Biochemist: What surface does the binder cover on this Vibrio solute-binding protein of family 3?

The target sequence: MMKGSRAVGLLLSVLLSLNGYAKSITIGIENINYYPLYAYDKSMDSYSGYVPELLNNFGQAYGYKVDYLALPINRLYKKFYSGEIDAKFPDSDLWNTESRVGYQINYSTPVIELEEVMYVQQKDKDLRLANFNKLGIVRGMTPWKLSEEIESGQLKVLEADNPELLLEMVFKGRVQGVVMDRSVGQFLLSQMDQSISLDVNTWLLESDGGSYHLSNINNPSLISDFNQYLITHAEQVSQLQAKYGIKAAE

The starting minibinder: MSRRFRIRIRESEDYIYIKIRPSDDFVIKIYLKPYEKGGKYKYRIVVRDDETKIKATVSSDDPEEAKAKALLVVALAVLYLIRKYLRR

A model of the two together, with the target as the first chain:
């Protein structure tokens, strides 16, 4: 009496249950233009670039429904520590260290290996650290490689809301230098007025910039799933890196 | 002039950063990045002051040997920079 219609009904119910169990997650991402790594488009309220596409592909593979929350850096930290988002990107255990005391934060393996460079005016291409006293950062960034120079009072910090404004500040001499990933800086300069010309200084900052990670506090299985995705889908990840001109770690 | 000798260490899975300040006007920065390639354990090493950068890569089949090689390179590079500073 229990024939193919009940077996089909059970199979369909199981299939619907699997499809209906997508885990909704909110990932907080900085609301700046850091293309090709990630870029927030305010008019579309959406992200483009390597990282959003990687996270979308991860979500599809692991049954996560991924939603993004675009915030300025300091508000993103506030949402992160309050537990209002399921994960944060970018992150590093070298950032915001005083505020992290008392939290057990999970970090993914590296998502992006950085080549951080200091953009300066051409006349300052050989400026040395002893004469470096004005740094521009995006509001809320942690310039950890320069923290001692900032703490001593030698290096004063001026903040701006986005990386493009920082490059303009260097060009106009309001700061001596700004730090960003080489590929990001190259992209942004290519989109700016052709009269804006800057050089890279190799004395003020080591270019090996550490890594960007996905992080969270309350959901370690999300991070372990993401790490497993990076391992099991390494070929697809490599192809995605090539699509965006992002070199694999050596 | 009464500043003390100071050492600061920052460590993560991706990076080891050491700052040595023997005096107020002399700072040595040390950057160590562990990585694996071709079945070997490796360190990318930068040891620098404001005038000189010393870069090296070490490797070994054994992770403890790779670390020991890296620390030896760091020690020698630090000694070189201190000697250079003392001759000024």
């Amino acid at each position: 009496m229990m024939k193919g219609s009940r077996a089909v009904g059970l199979l369909l119910s199981v299939l619907l249950s699997l499809n209906g169990y997508a885990k909704s997650i909110t990932i907080g991402i900085e609301n700046i233009n850091y293309y090709p790594l990630y870029a927030y488009d305010k008019s579309m309220d959406s992200y483009s670039g390597y990282v959003p596409e990687l996270l979308n592909n991860f979500g599809q593979a692991y049954g996560y429904k991924v939603d993004y929350l675009a915030l300025p850096i300091n508000r993103l930290y506030k949402k992160f520590y309050s537990g209002e988002i399921d994960a944060k990107f970018p992150d590093s255990d070298l950032w915001n260290t005083e505020s992290r005391v008392g939290y057990q934060i999970n970090y993914s393996t590296p998502v992006i290996e950085l080549e951080e460079v200091m953009y300066v005016q051409q006349k300052d291409k050989d400026l040395r650290l002893a004469n470096f006293n004005k740094l521009g950062i995006v509001r809320g960034m942690t310039p950890w490689k320069l923290s001692e120079e900032i703490e001593s009072g030698q290096l004063k910090v001026l903040e701006a809301d986005n990386p493009e404004l920082l490059l303009e500040m260097v060009f106009k001499g309001r700061v001596q230098g700004v730090v960003m990933d080489r590929s990001v800086g190259q992209f942004l300069l290519s989109q700016m007025d052709q009269s804006i010309s800057l050089d890279v200084n190799t004395w003020l900052l080591e270019s090996d910039g550490g890594s960007y990670h996905l992080s969270n506090i309350n959901n370690p299985s999300l991070i372990s799933d993401f790490n497993q995705y990076l391992i099991t889908h390494a070929e697809q990840v490599s192809q995605l890196q090539a699509k965006y001109g992002i070199k694999a770690a050596e | 002039m009464s500043r003390r000798f100071r050492i600061r260490i920052r460590e993560s899975e991706d990076y080891i950063y050491i700052k040595i300040r023997p005096s107020d006007d002399f700072v040595i920065k040390i950057y160590l990045k562990p990585y694996e390639k071709g079945g070997k354990y490796k360190y990318r090493i930068v040891v620098r002051d404001d005038e000189t950068k010393i870069k090296a890569t070490v490797s070994s089949d054994d992770p403890e040997e790779a670390k020991a090689k890296a620390l030896l390179v760091v020690a020698l590079a630090v000694l070189y920079l201190i000697r250079k500073y003392l001759r000024r």

Structural biologist: Its strands lie across a largely acidic patch of loops and a helix, including the target's Trp144, Glu148, Glu206 and Asp208, with Arg128 and Leu129 at one edge. Positions up to 88 refer to the binder, higher ones to the target. All structures and outcomes here are computed, not measured.

Biochemist: What does aspartate 14 to serine do?

Structural biologist: It scores above the start and becomes the template, the design that subsequent edits build on. This loop position trades a hydrogen bond to His213 for one to Asp93, which binder residues 12 and 13 also engage. Removing a negative charge probably eases the approach to Asp93.

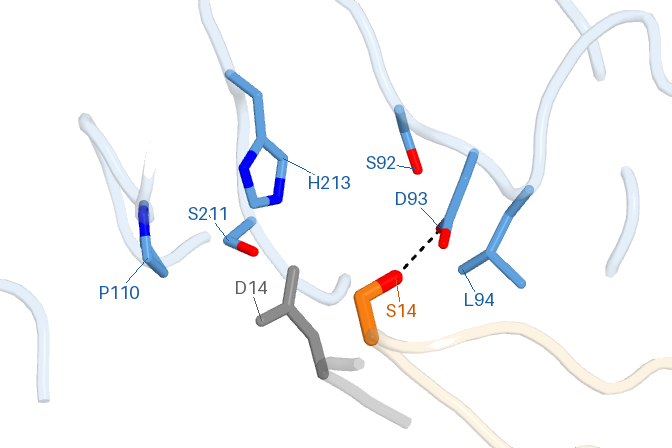
Aspartate 14 to serine near Asp93 and His213, with the old side chain gray, the new orange and target residues blue. Throughout, dashed lines are the polar contacts of just the one model drawn; the text follows the consensus of the predictions, so the two can differ.

Biochemist: And arginine 48 to isoleucine with aspartate 50 to methionine?

Structural biologist: Predicted binding is far weaker, and the binder cannot be placed reliably. In the template, Arg48 on strand 4 pairs with Glu206 and bonds to the backbone of Thr202 and Trp203, while Asp50 in the following loop bonds to Arg128, Leu129 and Ala130. Hydrophobic side chains cannot supply such polar bonds.

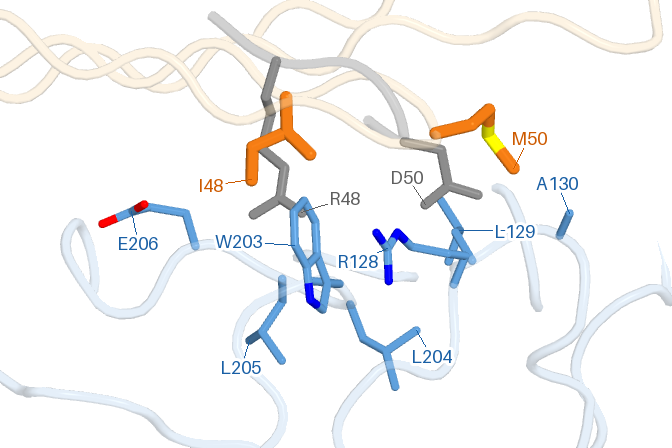
Arginine 48 to isoleucine and aspartate 50 to methionine, near Arg128, Leu129, Trp203 and Glu206.

Biochemist: What about tyrosine 31 to phenylalanine with aspartate 50 to tryptophan?

Structural biologist: That mutant scores far below the template, again without a trustworthy pose. Phenylalanine could plausibly keep Tyr31's fit against Lys145 and Glu206, so I suspect the loss of Asp50, though the edits aren't separated.

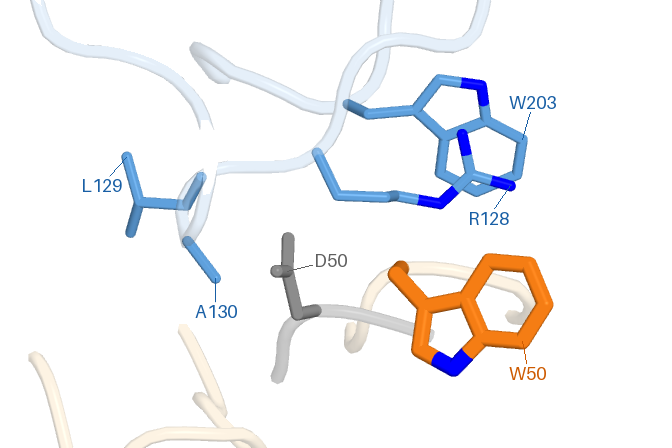
Aspartate 50 to tryptophan, beside Arg128, Leu129 and Ala130.

Biochemist: Tyrosine 17 to phenylalanine, plus valine 74 to alanine?

Structural biologist: The pair is computed to be favorable, and both carry forward. The strand 2 ring loses its hydrogen bond to the Lys145 backbone but rests against Trp144 and Lys145. Helix position 74 has no lasting target contact either way, so the contacts don't explain the gain.

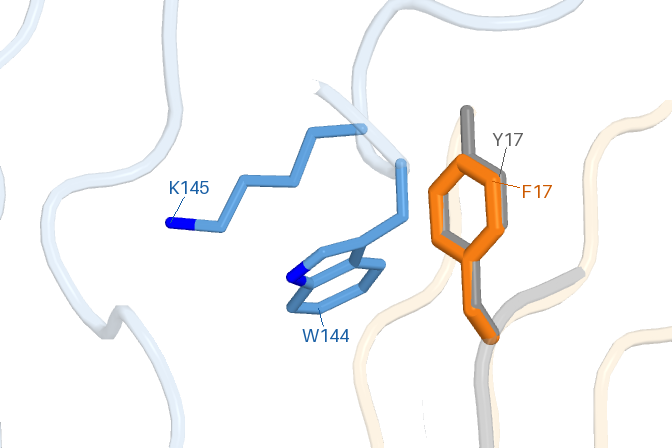
Tyrosine 17 to phenylalanine, beside Trp144 and Lys145.

Biochemist: How does lysine 33 to tyrosine fare with valine 46 to arginine?

Structural biologist: It is inferior by the score. Arg46 gains salt bridges to Glu206 and Asp208, and Tyr33 bonds to the Asp208 backbone, but Lys33's bridge to Glu113 disappears and binder Tyr15 leaves Gly210. The larger side chains may crowd this region.

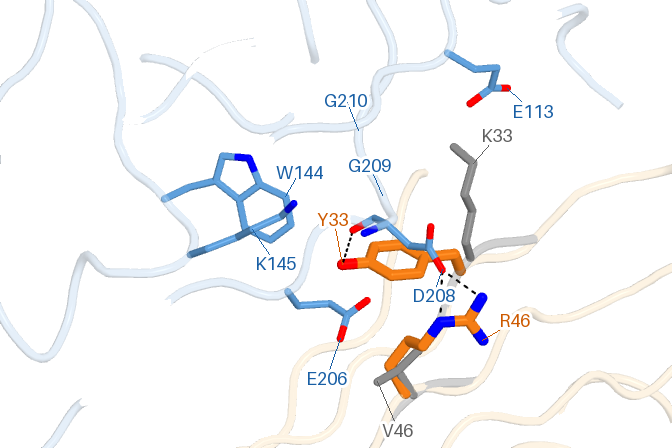
Lysine 33 to tyrosine and valine 46 to arginine, near Glu113, Glu206 and Asp208.

Biochemist: And tyrosine 35 to tryptophan?

Structural biologist: It scores about level with the template, which stays. Either ring on strand 3 leans against the target's terminal Glu250, so extra size seems to add nothing.

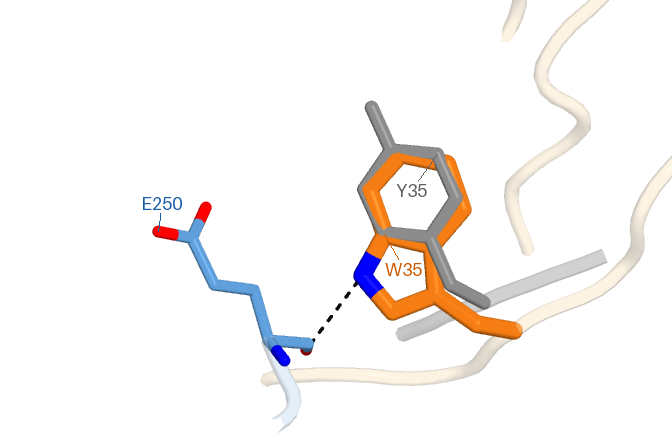
Tyrosine 35 to tryptophan, beside Glu250.

Biochemist: Phenylalanine 17 to asparagine, together with lysine 29 to serine?

Structural biologist: The mutant is predicted to bind more weakly. Asn17 still touches Trp144 but loses Lys145. On strand 3, Ser29 gives up lysine's bonds to Glu149 and the Lys145 backbone. Both replacements may simply be too short.

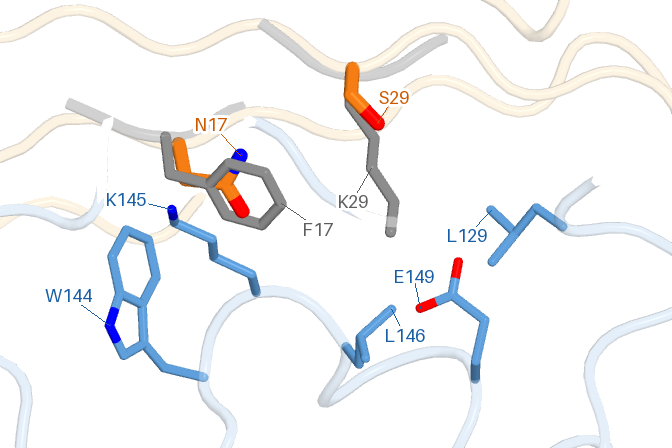
Phenylalanine 17 to asparagine and lysine 29 to serine, near Trp144, Lys145 and Glu149.

Biochemist: What of arginine 8 to lysine, lysine 19 to arginine and valine 46 to tyrosine?

Structural biologist: Predicted binding is stronger, and this becomes the template. The charge-preserving swaps keep salt bridges from position 8 to Glu151 and from 19 to Glu148, though 19 loses Glu149. Tyr46 extends valine's contact with Glu206 to Asp208, adding a hydrogen bond there. That is a plausible source of the gain, but it isn't isolated.

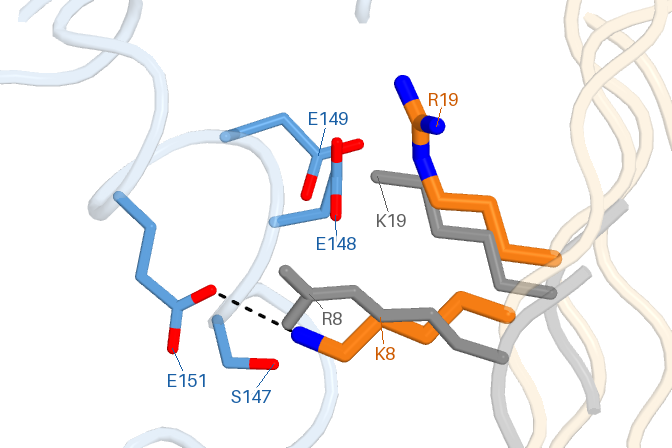
Arginine 8 to lysine and lysine 19 to arginine, near Glu148, Glu149 and Glu151.

Biochemist: Then lysine 8 to arginine with lysine 29 to tyrosine?

Structural biologist: This is far inferior by the score. Position 8 keeps Glu151. Tyr29 touches Leu129 and hydrogen-bonds to Glu149, replacing a salt bridge and the bond to Lys145. Meanwhile Arg48 loses Glu206 and Asp50 loses Leu129, suggesting that the ring disturbs its neighbors.

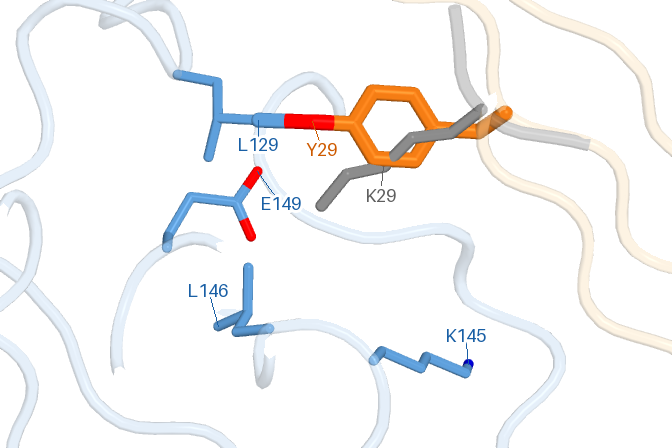
Lysine 29 to tyrosine, near Leu129, Lys145 and Glu149.

Biochemist: And lysine 8 to arginine with lysine 29 to arginine?

Structural biologist: That mutant is predicted to bind more tightly, and both edits are kept. Arg8 again holds Glu151, while Arg29 turns from Lys145 and Glu149 to lie against Leu129 and bond to the backbone of Trp203 and Leu204. It differs from the previous mutant only at 29, so arginine clearly scores above tyrosine there, probably because its flexible, branched tip can reach those carbonyls.

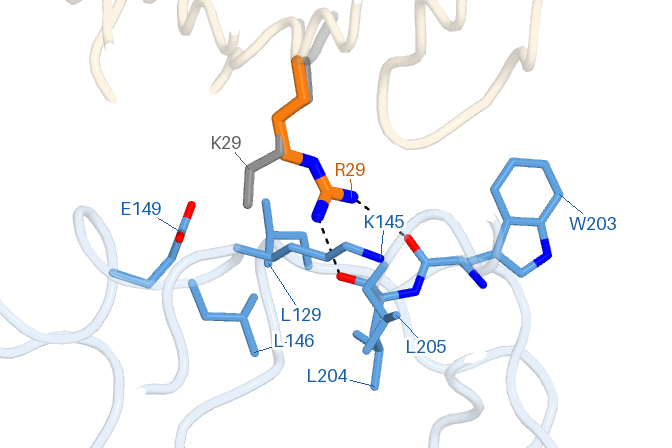
Lysine 29 to arginine, near Leu129, Glu149, Trp203 and Leu204.

Biochemist: What about phenylalanine 17 to tyrosine, arginine 19 to tyrosine and lysine 33 to histidine?

Structural biologist: The combination is superior by the score and is the new template. Tyr17 regains the Lys145 backbone bond and touches Trp144. Tyr19 lies against Glu148 without arginine's salt bridges, while binder Arg8 picks up that glutamate. His33 exchanges bridges to Glu113 and Asp208 for a hydrogen bond to Asp208 and contact with Gly210. Close fit may matter more than added charge here, though no single edit can be credited.

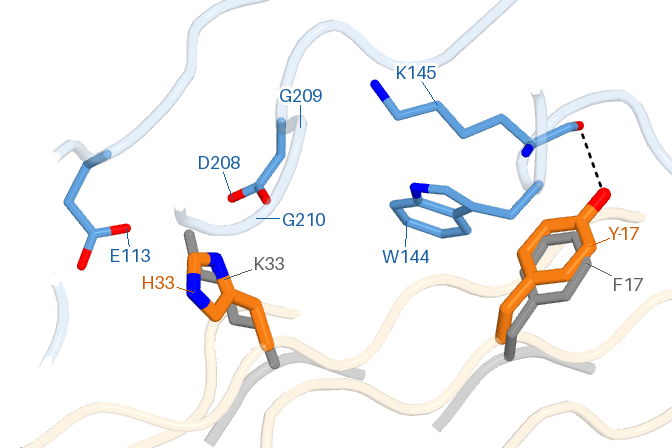
Phenylalanine 17 to tyrosine and lysine 33 to histidine, near Trp144, Lys145, Asp208 and Gly210.

Biochemist: Aspartate 50 to proline?

Structural biologist: It is computed to be strongly unfavorable, and the binder shifts. Pro50 touches Trp203 instead of bonding to Arg128, Leu129 and Ala130. Proline lacks both a carboxylate and a backbone NH, which probably frees this edge.

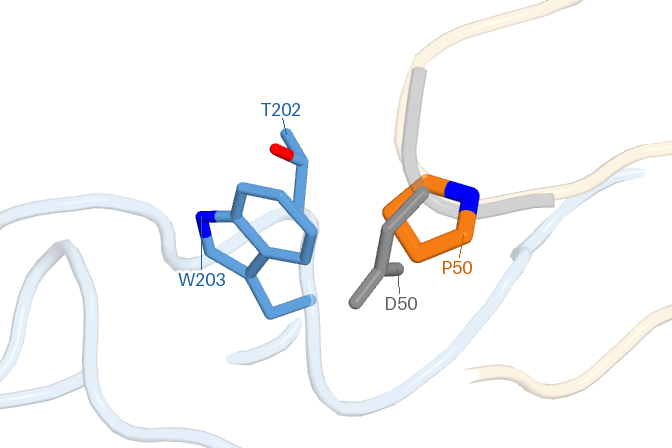
Aspartate 50 to proline near Thr202 and Trp203, with the old binder overlaid on the new pose.

Biochemist: Tyrosine 17 to phenylalanine with arginine 48 to valine?

Structural biologist: The mutant scores far below the template. Phe17 keeps its packing but drops the Lys145 bond. Val48 only grazes Glu206, losing the salt bridge and the bonds to Thr202 and Trp203. Since earlier templates tolerate Phe17, losing arginine is the likelier cause.

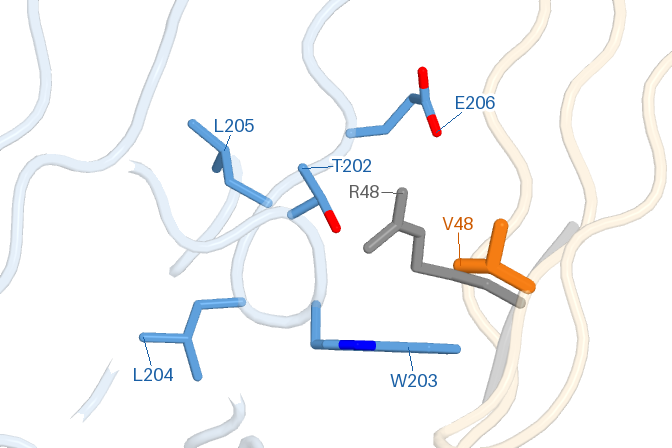
Arginine 48 to valine, near Thr202, Trp203 and Glu206.

Biochemist: How about glutamate 51 to leucine?

Structural biologist: Predicted binding is essentially unchanged, so the edit isn't kept. Either loop residue merely brushes Trp203, apparently too lightly to matter.

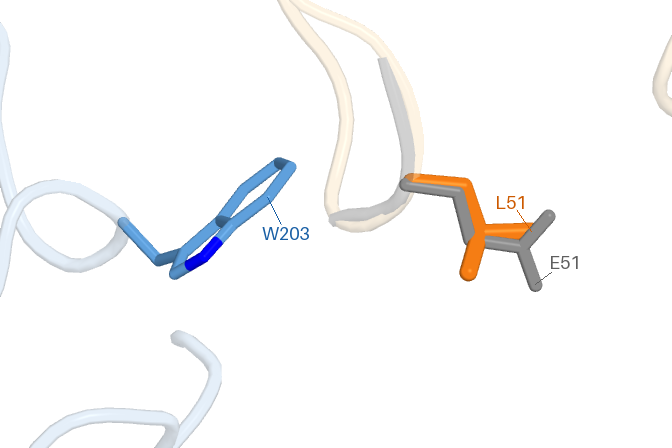
Glutamate 51 to leucine, beside Trp203.

Biochemist: Arginine 6 to phenylalanine with aspartate 50 to serine?

Structural biologist: Predicted binding is weaker. On strand 1, Phe6 touches Glu148 but forfeits salt bridges to it and Glu151. Ser50 retains the main-chain bond to Arg128 while losing Leu129 and Ala130.

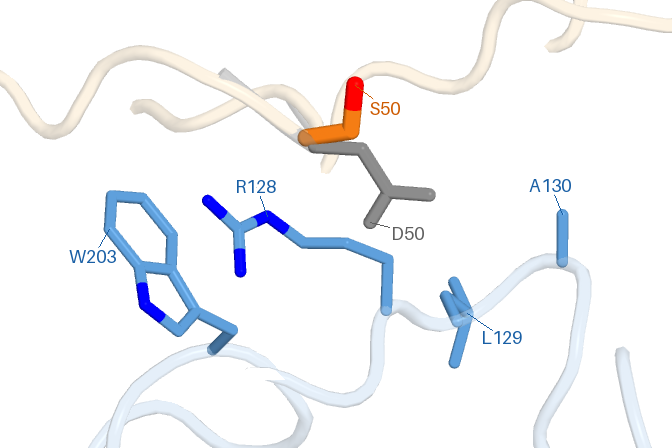
Aspartate 50 to serine, beside Arg128, Leu129 and Ala130.

Biochemist: And aspartate 50 to serine alone?

Structural biologist: It too scores below the template, with the same losses at 50, so this edit suffices to do harm. The carboxylate probably accepts backbone hydrogen bonds that serine cannot reach. Arg6's own contribution remains unsettled.

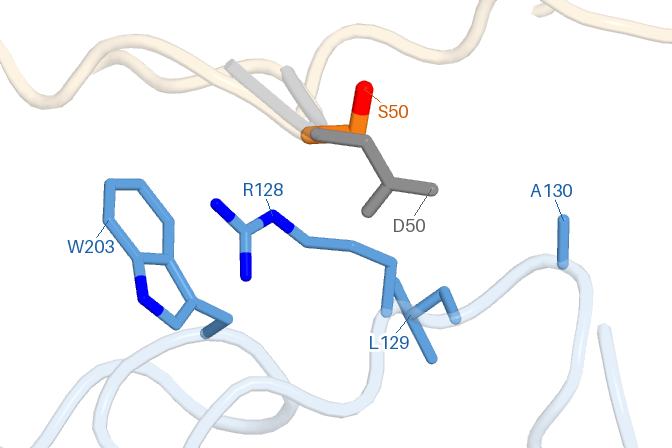
Aspartate 50 to serine as a single edit, near Arg128, Leu129 and Ala130.

Biochemist: What about tyrosine 19 to arginine, arginine 29 to tyrosine and tyrosine 46 to arginine?

Structural biologist: Together they are computed to be unfavorable. Arg19 bridges to Glu148, but Arg6 and Arg8 lose their bridges to it. Tyr29 exchanges the bonds to Trp203 and Leu204 for one to Glu149, and Arg46 pairs with Glu206 but abandons Asp208. The new salt bridges apparently fail to offset those losses.

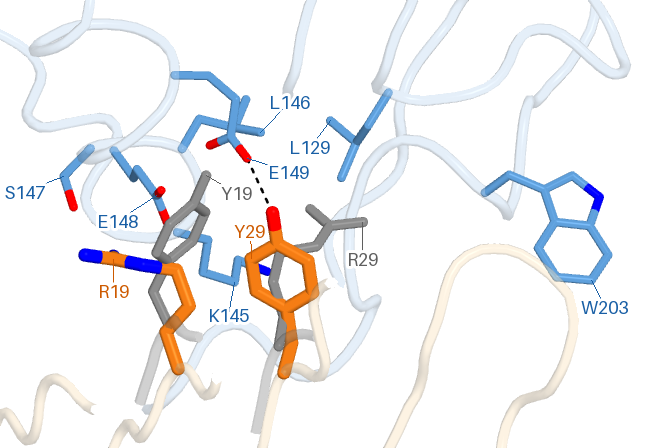
Tyrosine 19 to arginine and arginine 29 to tyrosine, near Leu129, Glu148, Glu149 and Trp203.

Biochemist: Which design comes out best overall?

Structural biologist: The current template, which scores far above the start and has a confidently predicted interface. It differs by Ser14, Tyr19, Arg29, His33, Tyr46 and Ala74.

Its sequence: MSRRFRIRIRESESYIYIYIRPSDDFVIRIYLHPYEKGGKYKYRIYVRDDETKIKATVSSDDPEEAKAKALLVAALAVLYLIRKYLRR

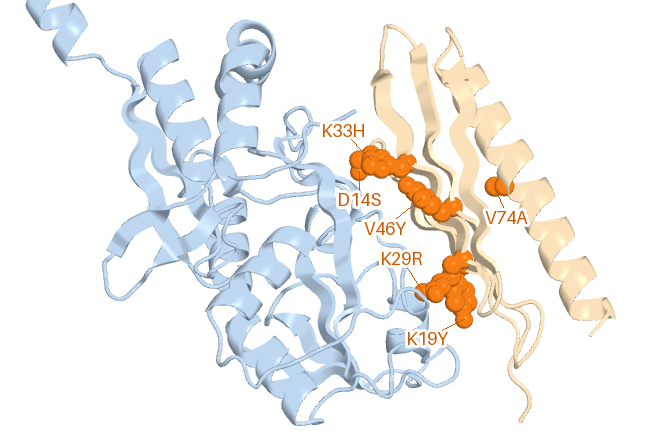
The final complex, with the target pale blue, the binder pale orange and side chains that differ from the start as orange spheres.

Biochemist: So what does this target want from a binder?

Structural biologist: The predictions favor side chains that bond to its exposed backbone: aspartate at 50 for Leu129 and Ala130, arginine at 29 for Trp203 and Leu204, and arginine at 48 for Thr202 and Trp203, with a salt bridge to Glu206. Near Asp93, they favor serine at 14 over aspartate.

With less certainty, since these edits come in groups, they favor an aromatic ring at 17 against Trp144 and Lys145, tyrosine at 19 against Glu148, and His33 and Tyr46 bonding to Asp208. Basic residues on strand 1 complement Glu148 and Glu151, while positions 35 and 51 seem tolerant.

They argue against replacing Asp50, putting hydrophobic residues at 48 or tyrosine at 29, and assuming that another arginine helps just because the surface is acidic.